The starting design was a 90-residue helical minibinder set against a ParB-like nuclease domain-containing protein from Pseudomonadota. All structures and binding effects described here were predicted by a model, and experiments might show otherwise.

Target sequence: MPTENQSHPPLISSQRHLDPETVRRKAQNFKVFVVRTVELELRGRRYRMLIDGHHNLSAARLVGAEPTWRGPAPKFDRLIRRTPPDEFERFMINNLTDSDWYFVETGEVVQELLPRA

Starting binder: MSEIEREVEELIRQAREAKNSEEAYRLMKRAYNLLKEYIRENGLSEVVLRHVELGEAMFDEGRNFPEDELKAAKRYYARMLQKLVEQIFQ

Modelled complex:
Amino acid sequence: MPTENQSHPPLISSQRHLDPETVRRKAQNFKVFVVRTVELELRGRRYRMLIDGHHNLSAARLVGAEPTWRGPAPKFDRLIRRTPPDEFERFMINNLTDSDWYFVETGEVVQELLPRA
Amino acid sequence: MSEIEREVEELIRQAREAKNSEEAYRLMKRAYNLLKEYIRENGLSEVVLRHVELGEAMFDEGRNFPEDELKAAKRYYARMLQKLVEQIFQ
């Protein structure tokens, strides 16, 4: 069973290609690791989507530090709310980013969020 | 190929080669603005416009990304723009 922090919806990301040197430098030099997420429902399941701070999260994990969690900017939040839910879902699942959606904790692709034929 | 499609692809190419985050940001913002203008001028659907706006909003979350994340950020956001261009012009 996950810890209290892991009882939240799972963390997912579409930025798989991080710079390892940047992660190492942040881990060595930073004391505060800001990470931005938004909680969303996609195909009937809730997720926490990483929207910024991917290198910071990785760096925090290397040194055992707790990230400083922040939400989305108001502009992004408003746009999500005014977008029809099925249209927003199609946009996110068609993966207009770096990679397929994957679970940050395990590295496994989120199978239910792959584009369907 | 339309002149706007060629111009946006050139901006994306320049952004991939940008020397700093401010330059990459400005180039990508210009690309988003050109796409939105093209969509409006050519009467493309509101769905297409909203997809560009969603992409721009996600890009704005990464605003002024630190210089030591520049390489990864350029890759990530250039791919996002490129997929939007393909969606609009394909």

The binder's third helix laid L54, A57 and M58 on a hydrophobic patch formed by target F76, L79, F88 and F91, with binder R50 pairing with target E87 nearby. The following loop reached target T22, K26 and H55. From the fourth helix, R75, Y76 and R79 gathered around target D98. Every mutation below was made in the binder, on the current lead, meaning the best design up to that point.

The first design combined V47I and E69W. V47 had rested against target E87, while E69 had touched target H55 and formed a salt bridge with K26. The pair was expected to reduce affinity and was dropped. I47 still met target E87, but W69 kept only H55, and neighboring binder D68 let go of target T22. Losing the charge pair probably loosened the loop.

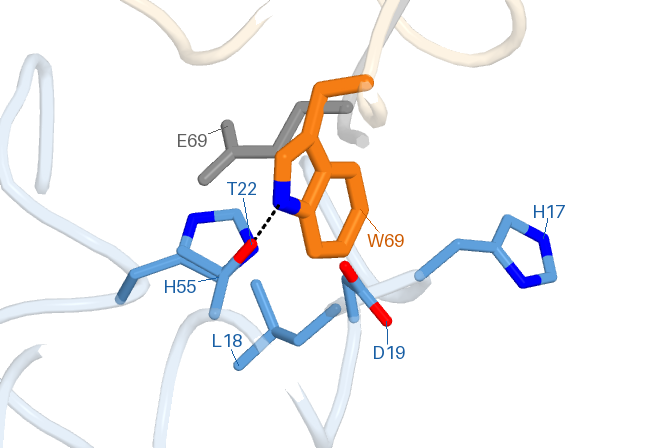
E69W near target T22 and H55, with the old binder laid onto the new pose; in close-ups the old side chain is gray, the new one orange and target residues blue. In every panel, a dashed line is a polar contact in that particular model; the text goes by what most predictions agree on, which may be fewer bonds.

Next came A72K, R75Q and K83N in the fourth helix. A72 and K83 had only grazed the target, whereas R75 had hydrogen-bonded to target H17 and paired with D98. This design was predicted to bind more weakly. K72 and N83 found hydrogen bonds to the backbone of target H17 and L96, respectively, but Q75 made no lasting contact, and binder R79 also lost its bonds to target D98. The new bonds apparently could not replace two arginines holding that aspartate.

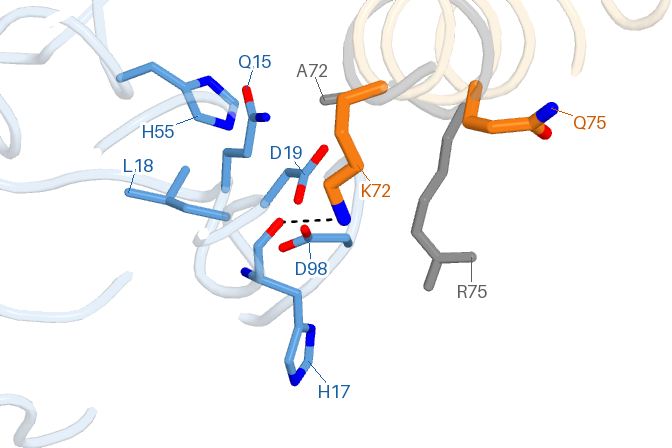
A72K and R75Q with target H17, L18, D19, H55 and D98.

E61K, R79E and K83E reversed three charges. E61 had lain against target I51, A73 and F76, R79 had bound target D98, and K83 had brushed target N95 and L96. The combination was predicted to be very harmful, and the binder could not be placed with confidence. A glutamate facing target D98 would plausibly be repelled, though no single reversal could be blamed.

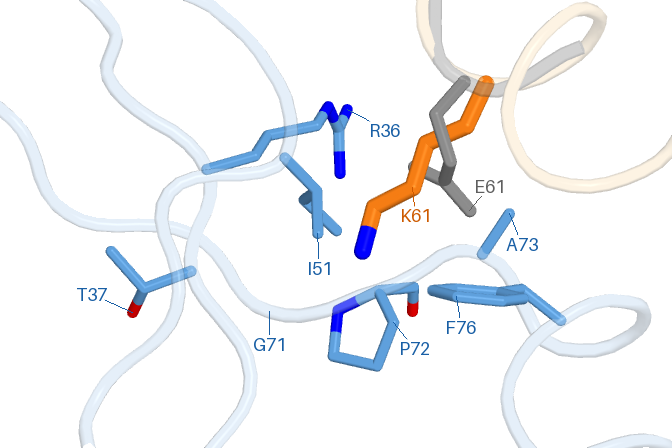
E61K laid onto the earlier pose, near target I51, A73 and F76.

R50L was tried with L84N. R50 had packed against target T83 and P84 and bridged to E87; L84 had no regular target partner. Predicted binding was much weaker, with no reliable pose. Leucine cannot make the salt bridge, and a polar asparagine may also have unsettled the binder's own packing.

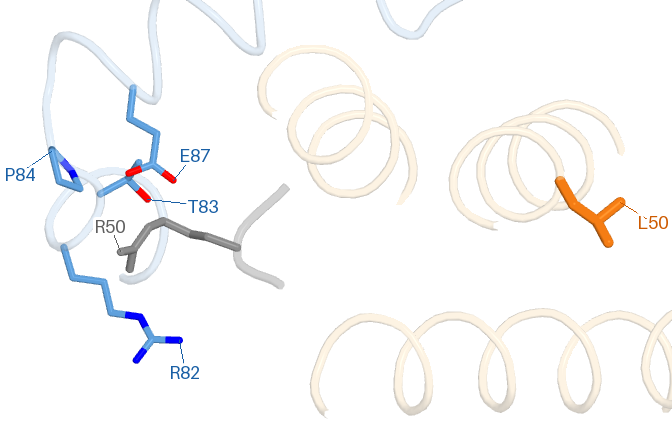
R50L laid onto the earlier pose, near target T83, P84 and E87.

L54M and M80W followed. L54 had nestled among target L79, F88 and F91, and M80 had touched target T97. Together they were expected to reduce affinity sharply, and the model found no convincing arrangement. Flexible methionine may have filled the patch less well, or tryptophan may have been too bulky.

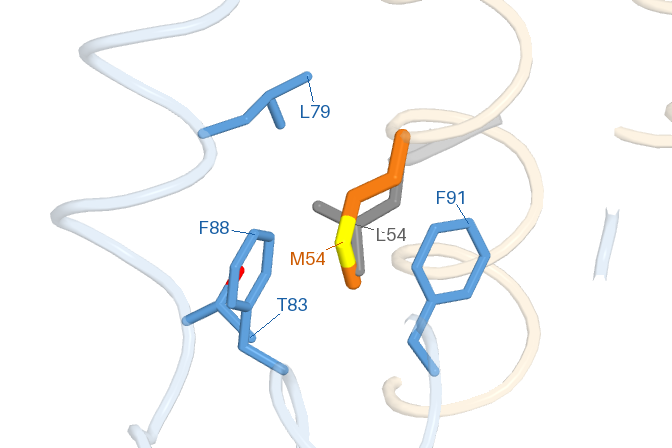
L54M with target L79, F88 and F91.

Another design carried H51W, M58L and E67D. H51 had leaned on target F91, M58 on target F76, F91 and M92, and E67 had no steady target contact. It was predicted to bind more tightly and became the current lead. W51 spanned target R90 and F91, L58 sat against target I51 and F76, and D67 stayed clear. Better packing around the hydrophobic patch was a likely reason, though the mutations were not tested separately.

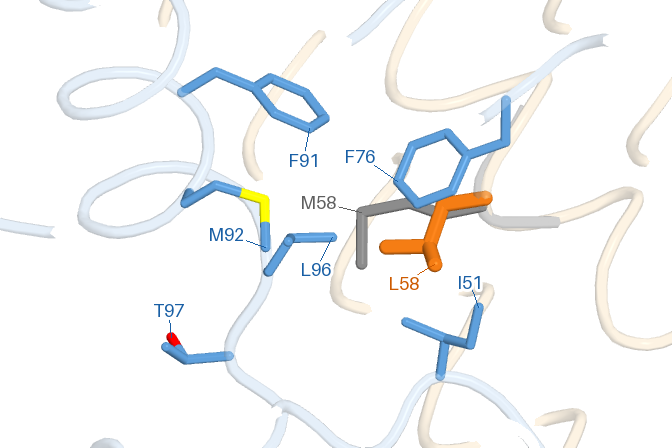
M58L with target I51, F76, F91 and M92.

R50E, E53Q and Y77M were made on that lead. R50 had still paired with target E87, while E53 and Y77 had just skimmed target L79 and I51, respectively. The set was predicted to be severely harmful, leaving no trustworthy pose. E50 would turn the attraction to target E87 into repulsion, a plausible cause.

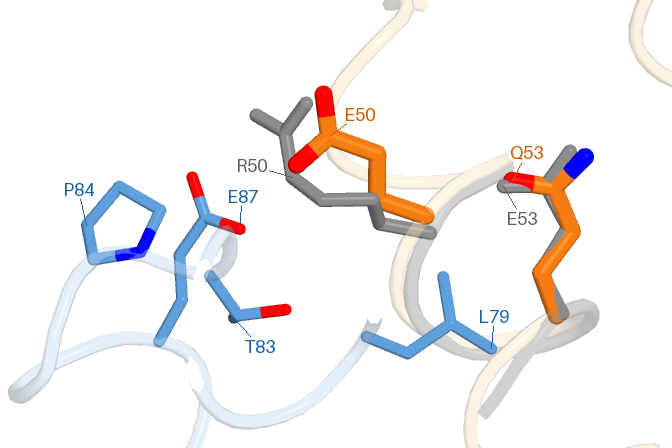
R50E and E53Q laid onto the earlier pose, near target L79 and E87.

E53P, E56R and K83Y altered peripheral residues. E53 had lightly touched target L79, E56 target K75, and K83 the target loop around N95. The design was predicted to bind far more weakly, and its placement was uncertain. Such light contacts explained little, but proline may have disrupted the third helix, and R56 would have brought a positive charge near target K75.

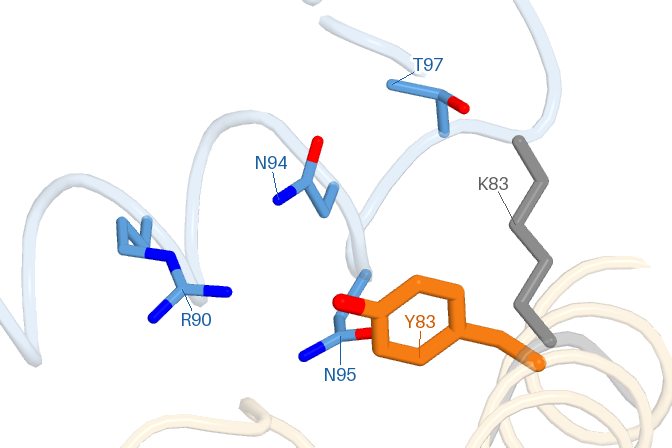
K83Y laid onto the earlier pose, near target N94, N95 and T97.

K36R came with W51D. K36 had been out of contact with the target, and W51 had covered target R90 and F91. These mutations were expected to enhance affinity, and both entered the current lead. R36 remained uninvolved, while D51 formed a salt bridge with target R90 and still touched F91. Binder L58 also shifted from target I51 to F91 and M92. At this edge of the patch, a complementary charge seemed to serve better than a large ring.

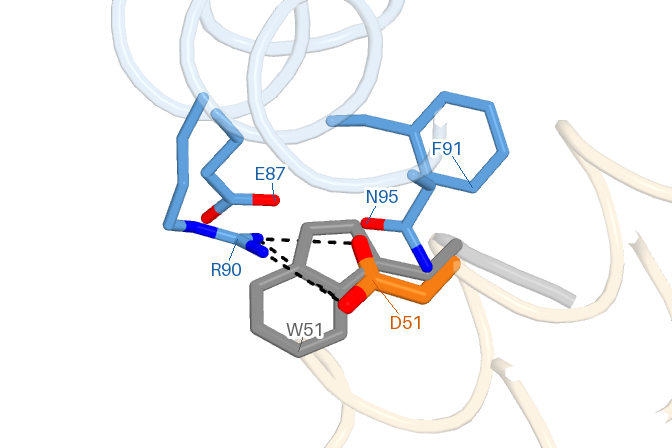
W51D with target E87, R90 and F91.

V47P and E69Q were then paired. V47 had contacted target E87, and E69 target K26 and H55. A large loss of affinity was predicted. P47 still touched target E87, and Q69 hydrogen-bonded to target H55 and met T22, but the K26 salt bridge was gone. The missing charge probably mattered, and proline may have strained the third helix.

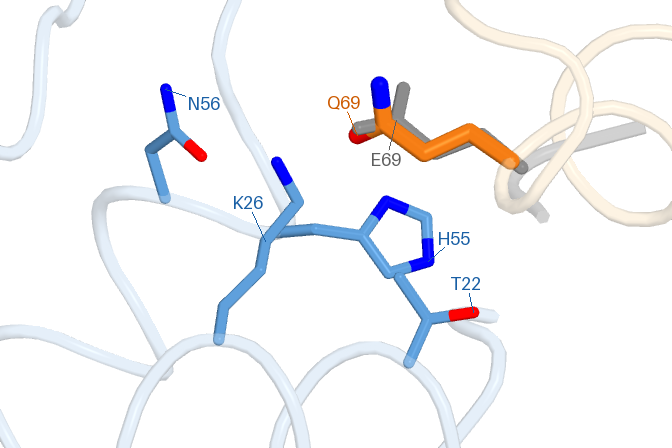
E69Q with target T22, K26 and H55.

R75Y and K83R returned to the fourth helix. R75 had bonded to target H17 and D98, and K83 by now reached the backbone of target N94 and L96. The pair was predicted to be harmful. R83 bonded to the backbone of target L96 and T97, while Y75 lay against target H17 and D98 without the hydrogen bond or salt bridge. As with glutamine here, losing arginine's polar interactions was the likely cost.

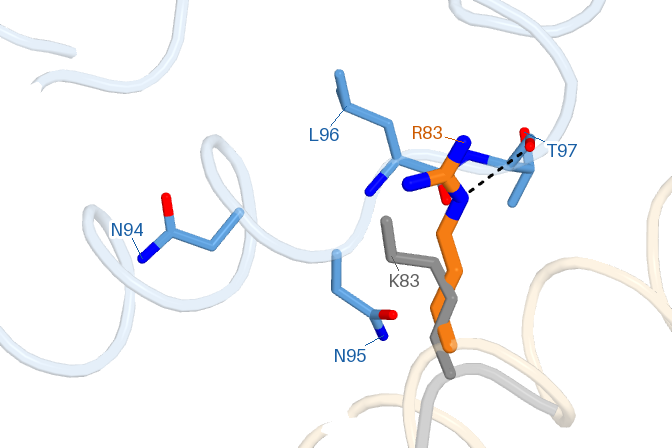
K83R with target N94, N95, L96 and T97.

E61R was combined with L84F. E61 had packed against target I51, P72, A73 and F76 and bonded to the A73 backbone; L84 had grazed target F91 and N95. This design was predicted to bind more tightly and took over as the current lead. R61 formed a salt bridge with target D52, and F84 packed against target L96, although binder D51 slipped off target F91. Either new contact could have contributed. The result also suggested that positive charge at position 61 had not by itself undone the design containing E61K.

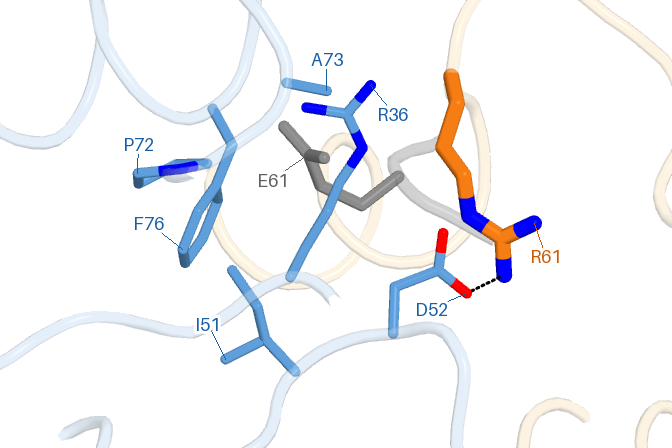
E61R with target I51, D52, A73 and F76.

V47T and M80H introduced polar side chains. V47 had sat against target E87, and M80 had only brushed target L96 and T97. They were expected to reduce affinity greatly. T47 hydrogen-bonded to target E87 and H80 to target N95, yet binder D68, E69 and Y76 lost contacts with target T22, H55 and S14, respectively. The new bonds may have come at the price of a poorer overall fit.

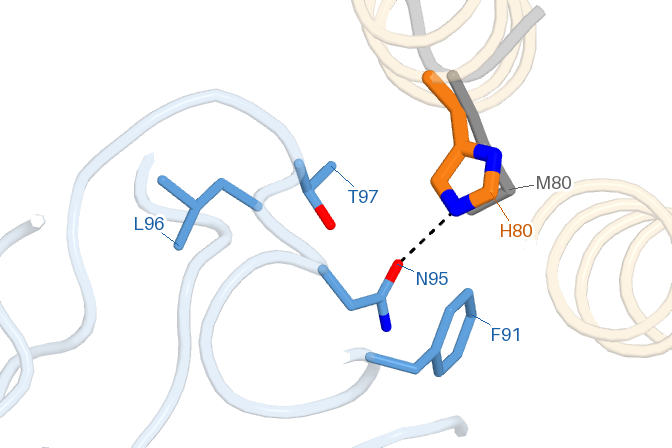
M80H with target N95, L96 and T97.

D60E, A72T and Y76N came next. D60 had paired with target K75, A72 had made only glancing contacts, and Y76 had hydrogen-bonded to target S14 while packing against Q15, T97 and D98. The set was predicted to be harmless but no better, so the lead stood. E60 preserved the salt bridge, T72 met target H55, and N76 kept only target T97. Either the tyrosine was dispensable or gains elsewhere, including a bridge from binder D68 to target K26, offset its loss.

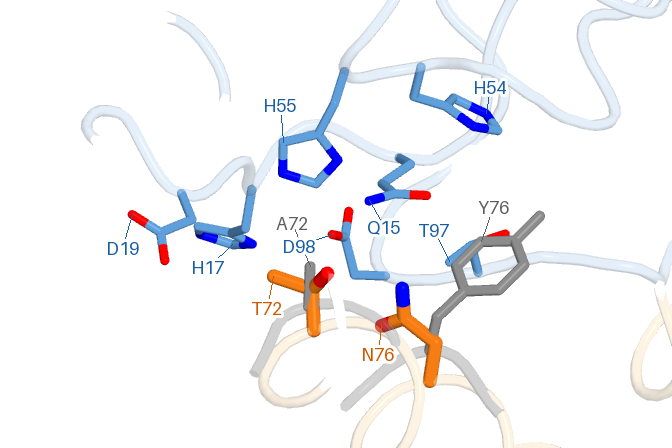
Y76N and A72T with target Q15, H17, H55, T97 and D98.

R50Y and R79A replaced two arginines. R50 had touched target P84 and paired with E87, and R79 had packed against target D98 and bonded to its backbone. Weaker binding was predicted. Y50 lay against target P84 and E87 with no salt bridge, and A79 lost touch with the target. Packing alone apparently could not make up for the lost polar bonds.

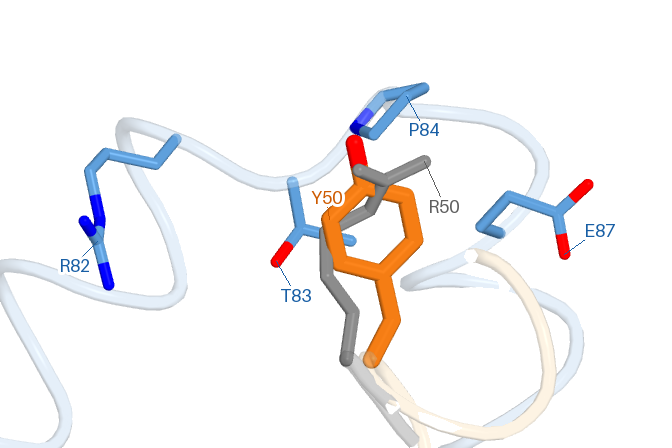
R50Y with target T83, P84 and E87.

S45P and G62I changed two loop residues, neither of which had a steady target contact. They were expected to reduce affinity. The replacements did not engage the target either, but binder V47 and R50 lost packing against target E87 and P84, while other residues gained some on the hydrophobic patch. The contacts gave no clear explanation; both mutations restrict the backbone and may have shifted the helices.

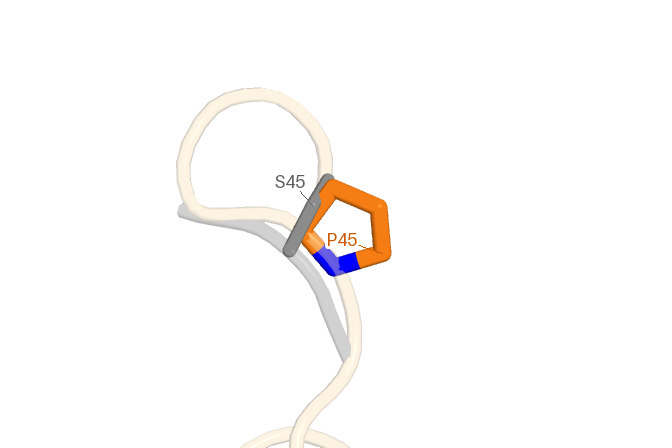
S45P, with the old binder laid onto the new pose and no target residue close enough to draw.

E69D, K83E and F84Y were tried together. E69 had held target K26 and H55, K83 had bonded to the backbone of target N95 and touched L96, and F84 had also packed against L96. The design was predicted to bind much more weakly, with no dependable pose. Aspartate may have been too short to reach target K26, and glutamate cannot donate lysine's hydrogen bond, but the causes could not be separated.

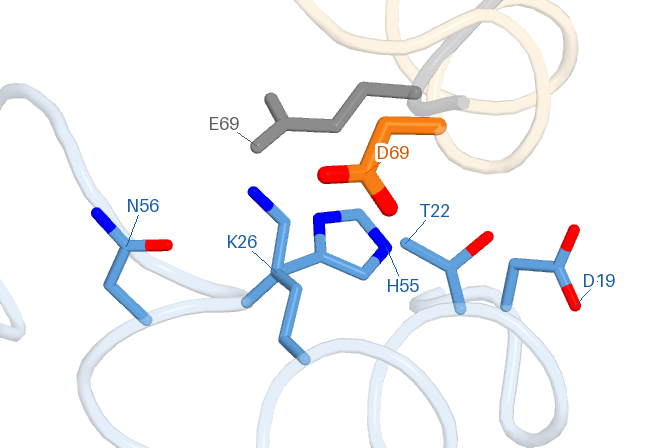
E69D laid onto the earlier pose, near target T22, K26 and H55.

The best design overall was therefore the one that added E61R and L84F. Relative to the start it also carried K36R, H51D, M58L and E67D, and it was predicted to bind far more tightly, with a confidently modelled interface.

Final binder: MSEIEREVEELIRQAREAKNSEEAYRLMKRAYNLLREYIRENGLSEVVLRDVELGEALFDRGRNFPDDELKAAKRYYARMLQKFVEQIFQ

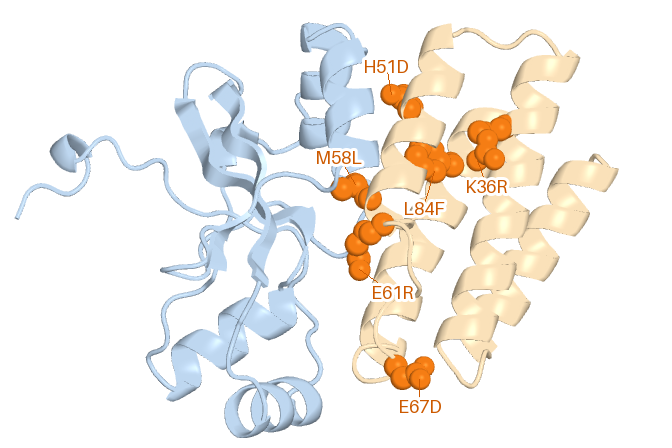
The final complex, with the target pale blue, the binder pale orange and side chains that differ from the start as orange spheres.

The predictions favored a hydrophobic center ringed by matched charges. Binder L54, A57 and L58 covered the target patch around F76 and F91, and F84 added a ring against target L96. Around them, the favored pairs, binder first, were R50 with E87, R61 with D52, E69 with K26, and R75 with D98, supported by binder R79. An acid at binder position 60, either aspartate or glutamate, suited target K75, and K83 supplied a hydrogen bond to the target backbone. Aspartate was favored over tryptophan at binder position 51, near target R90, though it was not a firm contact in the final model.

The predictions disfavored every design that replaced binder R50, E69, R75 or R79, as well as those with proline in the third helix, glutamate at 83, an aromatic ring at 80 or restricted loops at 45 and 62. Because mutations always came in groups, these preferences were inferences, best supported where different replacements at one position pointed the same way.